Target, a PilZ domain-containing protein from Planctomycetota: MTTHDETVHGTGFISSTLSISGGSPLDGSATLFQLDGERFGEMHSLVELAISDQALEGRTAAPLSAGAAVSLGFEAPGTPARHGEVVKCDPCGEGWRIGIRLADAA

Starting design, a 71-residue minibinder: SNIREDKELYWYYNILLDILEYFEEKKDEDLTEIMRIIIKSMDEDMTVEEFKPFFKMIREAHKEKRKEKNN

A model of the two together, with the target as the first chain:
């Protein structure tokens, strides 16, 4: 379990991503479906997933708008779909690192 | 026709259920009704190609709803 105090957690860099600090790698990819805005219905693949109780990070080929409401389906069997909101979209290598605040599972 | 036991189809089905819940929470009766019809229409024999037009229908219905609000 991650603590609320974000500390150096194996990276040694800036630990400013409070919502994902201490997240665990999640195997497989996810499909993101955009739920609102003029881009409603766009689908994007996310890879290199890291997940915690309240946040998901991943990499996608196209940028997403912060504030976008999204639904996420996971390739991993037995992993239910989640609602979320995009909170971060930063350039990262050849794509974009996306941070998503997840709604409560229940 | 044969069900391919296609995990990709289950993926899309789960997303459709989540979209239905989203519209129910927003109390958007028109889009909720459309989602229920789509989910009710799904068939075990449906291919991914036959399934994808439902997402286009959802997108078009949403776009039409947005135009009404902007006018």
């Amino acid at each position: 379990m991650t603590t609320h105090d974000e500390t150096v957690h194996g990276t040694g860099f800036i630990s400013s991503t409070l919502s994902i600090s201490g997240g665990s790698p999640l195997d497989g990819s996810a499909t993101l479906f955009q739920l609102d805005g003029e881009r409603f219905g766009e689908m994007h693949s996310l890879v290199e997933l890291a997940i915690s109780d309240q946040a998901l990070e991943g990499r996608t080929a196209a940028p997403l708008s912060a504030g976008a409401a999204v639904s996420l389906g996971f390739e991993a069997p037995g992993t239910p779909a989640r609602h979320g909101e995009v909170v971060k979209c930063d350039p990262c290598g050849e794509g974009w690192r996306i941070g998503i605040r997840l709604a409560d599972a229940a | 026709s044969n069900i391919r036991e296609d995990k990709e189809l289950y993926w899309y089905y789960n997303i459709l259920l989540d979209i239905l819940e989203y519209f129910e929470e927003k109390k958007d009766e028109d889009l909720t009704e459309i989602m229920r019809i789509i989910i009710k229409s799904m068939d075990e024999d449906m291919t991914v190609e036959e399934f994808k037009p439902f997402f286009k229908m959802i997108r078009e219905a949403h776009k039409e709803k947005r135009k009404e609000k902007n006018n």

The site was a largely hydrophobic strand surface with flanking loops. Binder helix 1 lay across the strands, with W11 against target F74 and E75, I15 and I19 around target F33, and D18 hydrogen-bonded to target S71 and H83. Helix 3 brought F55 to target F33, and I58, H62 and R66 to the target loop spanning G37 to F40. All structures and binding effects here were computed, and none was measured.

The first design combined E21Q and F55M, and the modelled interaction got weaker. Binder E21 had only grazed target H83, whereas F55 had rested on target F33. Flexible methionine may have replaced that ring poorly, but the complex could not be placed reliably, so neither swap could be singled out.

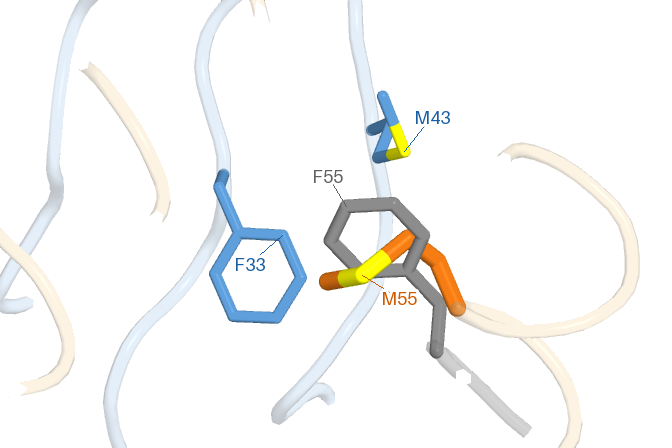
F55M beside target F33 and M43, with the old side chain gray, the new one orange and target residues blue. In every panel, a dashed line is a polar contact in that particular model; the text counts only contacts that most of the models share.

Swapping F55Y, R59H and H62T together weakened the modelled interaction and left the pose uncertain. Tyrosine added a hydroxyl near hydrophobic target F33, histidine replaced an arginine that skimmed target F40 and G41, and threonine removed a ring lying against target G37 and F40. Any of these could have mattered.

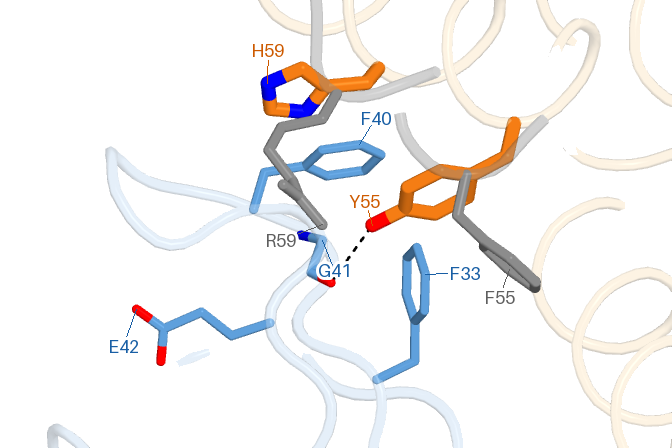
R59H and F55Y near target F33, F40, G41 and E42.

With Y12L and I19V, the modelled interaction held level. Binder L12 still met target M43, and V19 still reached target F33 and L35. Both helix 1 positions apparently tolerated smaller hydrophobic side chains, though neither swap was kept.

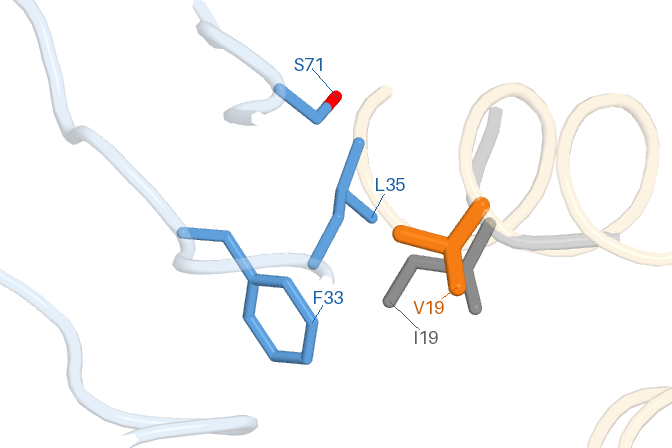
I19V with target F33, L35 and S71.

Y12F with F55A gave a weaker modelled interaction and no dependable pose. Binder position 12 lost only a hydroxyl near target M43, while position 55 lost the whole ring covering target F33, making the alanine the likelier cause.

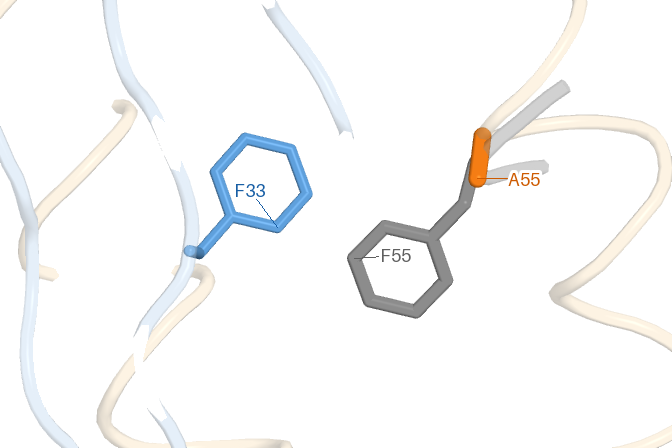
F55A next to target F33.

F55W and I58V left the modelled interaction about the same. The tryptophan kept target F33 and added a backbone hydrogen bond to target G41, but the shorter valine lost target F40. Gain and loss may have cancelled, and the starting sequence remained the working design.

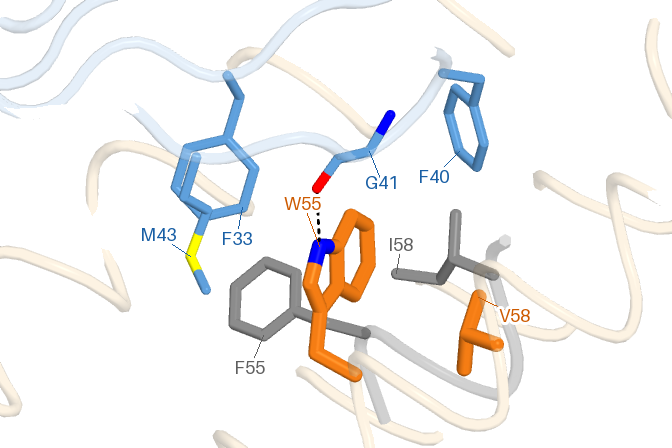
F55W and I58V with target F33, F40, G41 and M43.

Y10W, H62Y and K63F came next, and the modelled interaction got stronger, making this the working design. Binder positions 10 and 63 had lacked steady partners; now W10 reached target P77 and G78, and F63 lay against target E38 and F40. Y62 met target D36 and F40 and hydrogen-bonded to the G37 backbone, while binder R59 gained a bond to the target F40 backbone. Broad rings plausibly suited these loops by covering more surface, although no single swap could take the credit.

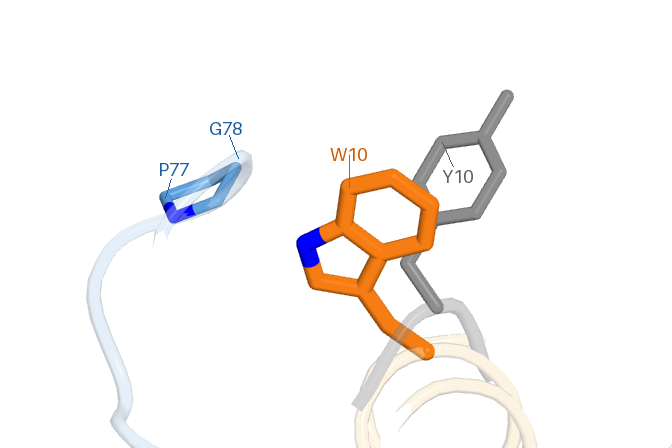
Y10W beside target P77 and G78.

After N14H, D18E and R66E, the modelled interaction was weaker and the pose unresolved. Binder N14 had only brushed target T79 and A81. Lengthening D18 may have upset its hydrogen bonds to target S71 and H83, while replacing R66, which touched target G37, put a negative charge near acidic target D36 and E38.

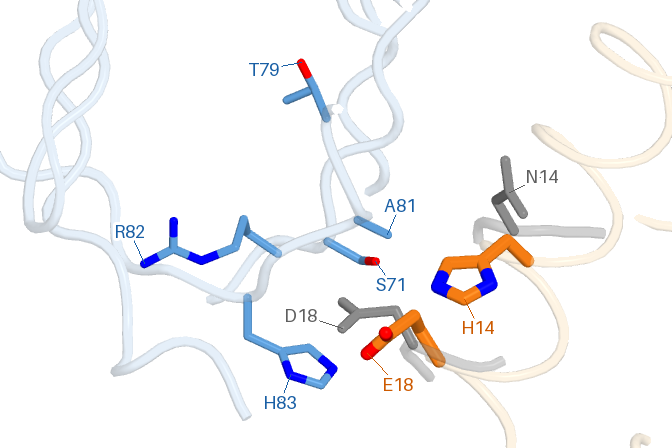
D18E and N14H with target S71, T79, A81, R82 and H83.

K7H, I15S and R59I made the modelled interaction much weaker, with no reliable placement. Binder K7 had no steady partner, but I15 had covered target T31 and F33, a hydrophobic spot probably ill suited to small, polar serine. Isoleucine also could not reproduce the side-chain hydrogen bond from binder R59 to the target F40 backbone.

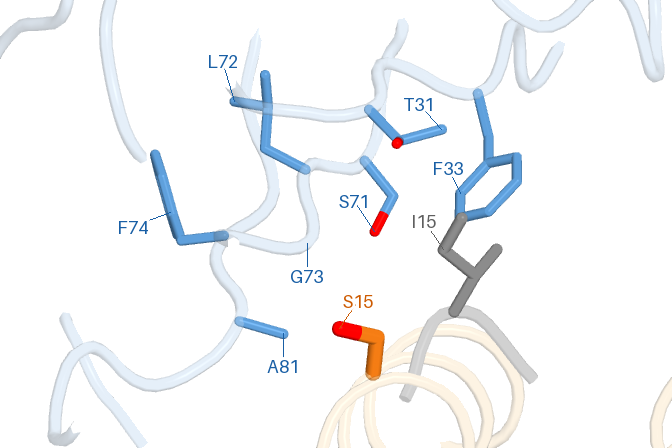
I15S among target T31, F33, G73 and F74.

The single swap Y62L weakened the modelled interaction. The pose became uncertain, but the cause was isolated. Leucine lacked both the flat ring that had lain against target D36 and F40 and the hydroxyl available to bond with the target G37 backbone, suggesting that hydrophobicity alone was insufficient here.

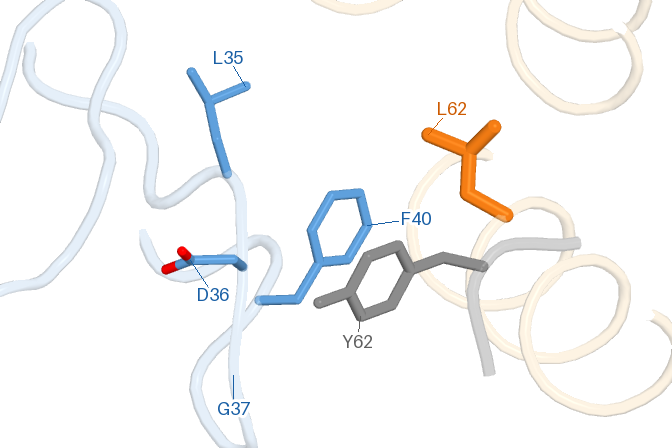
Y62L with target L35, D36, G37 and F40.

R4E and F63H produced no clear change in the modelled interaction and were not kept. Binder position 4 stayed off the target. H63 retained target E38 and hydrogen-bonded to the target F40 backbone as binder R59 lost its bond there, perhaps an even exchange.

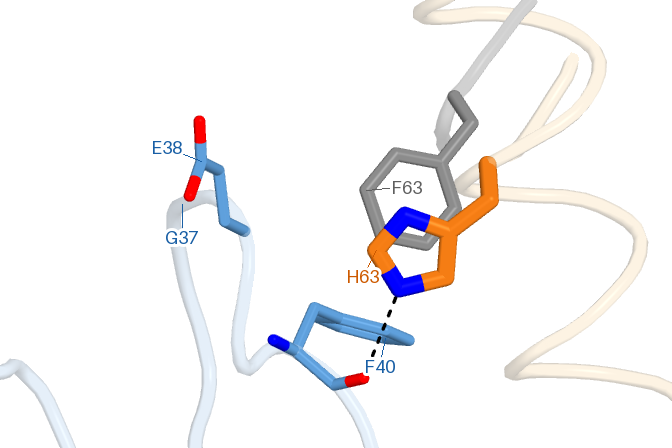
F63H near target G37, E38 and F40.

With I58L alone, the modelled interaction got stronger, and the swap joined the working design. Leucine touched target F40 just as isoleucine had, but helix 1 contacts shifted: binder D18 gained target R82 and a backbone hydrogen bond to H83, while lying less closely against S71, and binder W10 left target P77. Moving the side-chain branch outward may have let the helices seat better.

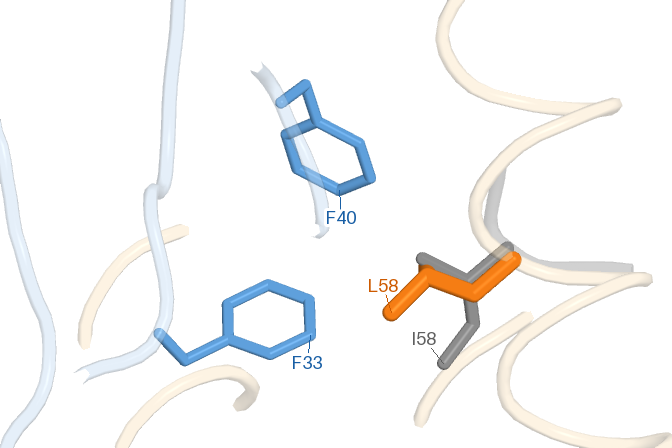
I58L with target F33 and F40.

Pairing W11M with R59A made the modelled interaction much stronger, and both were carried forward. Binder M11 gave up tryptophan's contact with target E75 and its hydrogen bond to the F74 backbone, but settled against target T31, G73 and F74. A59 still touched target F40 without arginine's bond. Closer hydrophobic fit may have outweighed the lost hydrogen bonds, though the two contributions were not separated.

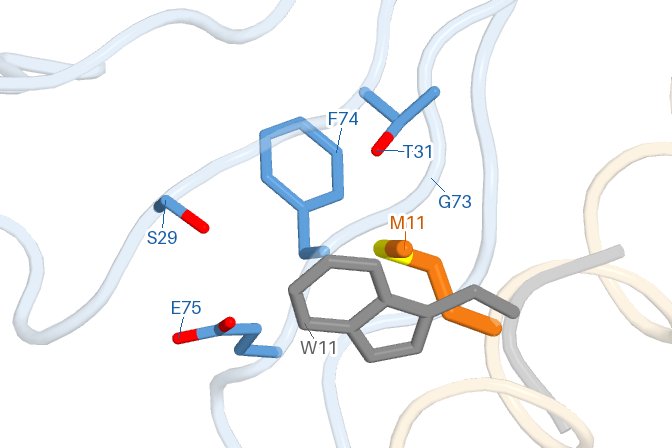
W11M among target S29, T31, G73, F74 and E75.

N2S, L16G and F51Y gave a weaker modelled interaction. None of these binder positions held the target before or after, yet binder D18 lost target R82 and its H83 backbone bond, and binder Y22 traded target A69 for a hydrogen bond to D36. Glycine may have loosened helix 1, an indirect effect the contacts could not confirm.

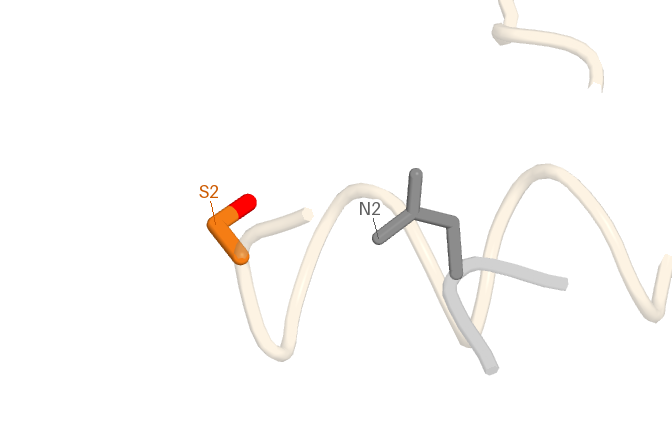
N2S, with the old binder laid onto the new pose and no target residue close enough to draw.

The modelled interaction was essentially unchanged by N14Q and R66M, so the working design stood. Binder Q14 only skimmed target P80 and A81, M66 let go of target G37, and binder L58 picked up target F33. The arginine's contact therefore looked dispensable.

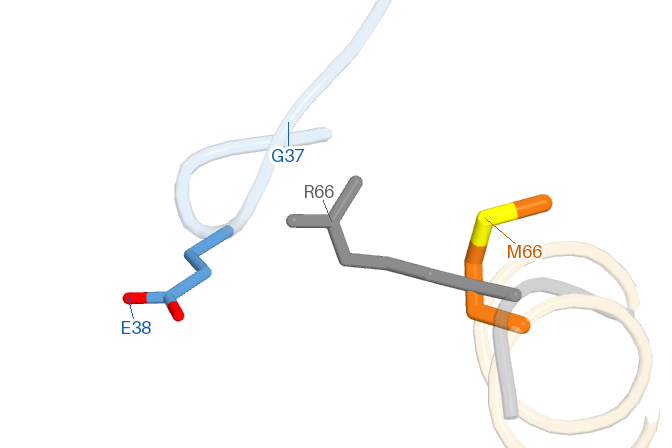
R66M near target G37 and E38.

L9A and P53Q strengthened the modelled interaction and entered the working design. Neither position had a steady target partner before or after. Binder L58 gained target F33 while binder I15 lost it, which hardly explained the result. Removing a proline may have steadied helix 3, but that swap was not tried alone.

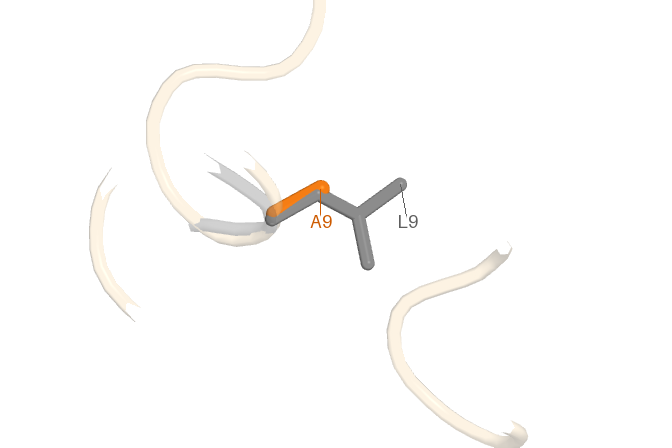
L9A, with no target residue close enough to draw.

With E25S and L58M, the modelled interaction got much weaker. Binder M58 kept target F33 and F40, but short S25 lost the glutamate's hydrogen bond to target H83. Binder E21 also left H83, and D18 lost target R82 and its H83 backbone bond. This pointed to a disrupted polar cluster, without clearing the methionine.

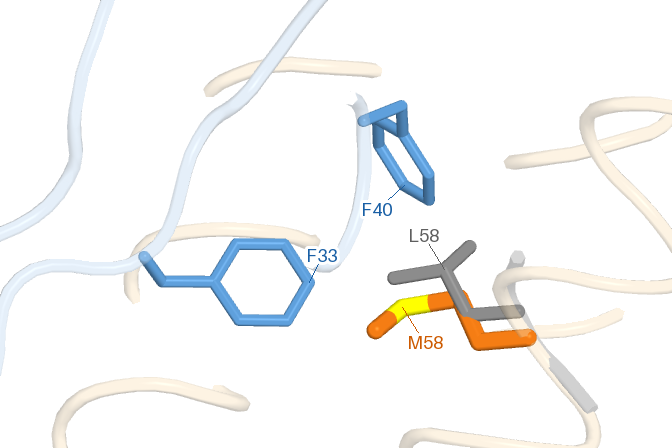
L58M with target F33 and F40.

K7R and D43K left the modelled interaction much as it was, and neither was kept. Binder R7 barely reached target E75 and P77, and binder loop position 43 remained off the target, so neither offered much new contact.

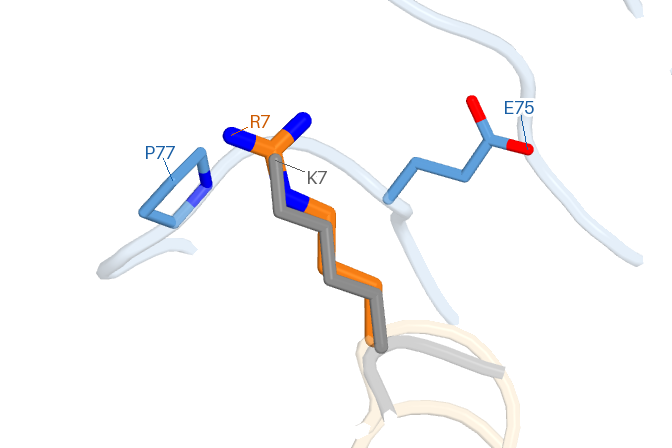
K7R near target E75 and P77.

The best design was the one completed by L9A and P53Q, which also carried Y10W, W11M, I58L, R59A, H62Y and K63F. Its modelled interaction was much stronger than at the start, and its interface was confidently predicted.

Final design: SNIREDKEAWMYYNILLDILEYFEEKKDEDLTEIMRIIIKSMDEDMTVEEFKQFFKMLAEAYFEKRKEKNN

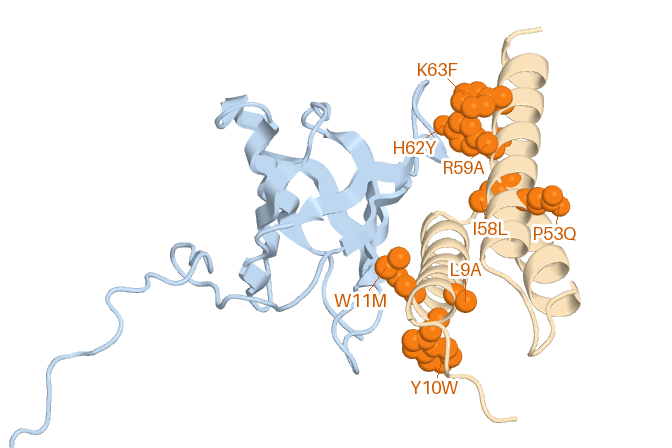
The final complex, with the target pale blue, the binder pale orange and side chains differing from the start as orange spheres.

The predictions favored hydrophobic cover for the target's strands: binder M11 and I15 over target T31 and G73, with Y12 on target M43, I19 on target F33 and L35, and Y22 on target L35, A69 and H83. They also favored binder carboxylates around target H83, particularly D18 and E25. On helix 3, the preferred set was phenylalanine at 55, leucine at 58, alanine at 59, tyrosine at 62 and a ring at 63, which together with binder F23 covered target F33 and F40.

The clearest thing to avoid was leucine in place of binder Y62. Shrinking F55, making I15 polar, lengthening D18, shortening E25 and putting glycine in helix 1 all accompanied weaker predicted binding, though only alongside other swaps. Overall, the models favored close hydrophobic fit on the strands, rings against the F40 loop and an intact polar network at target H83.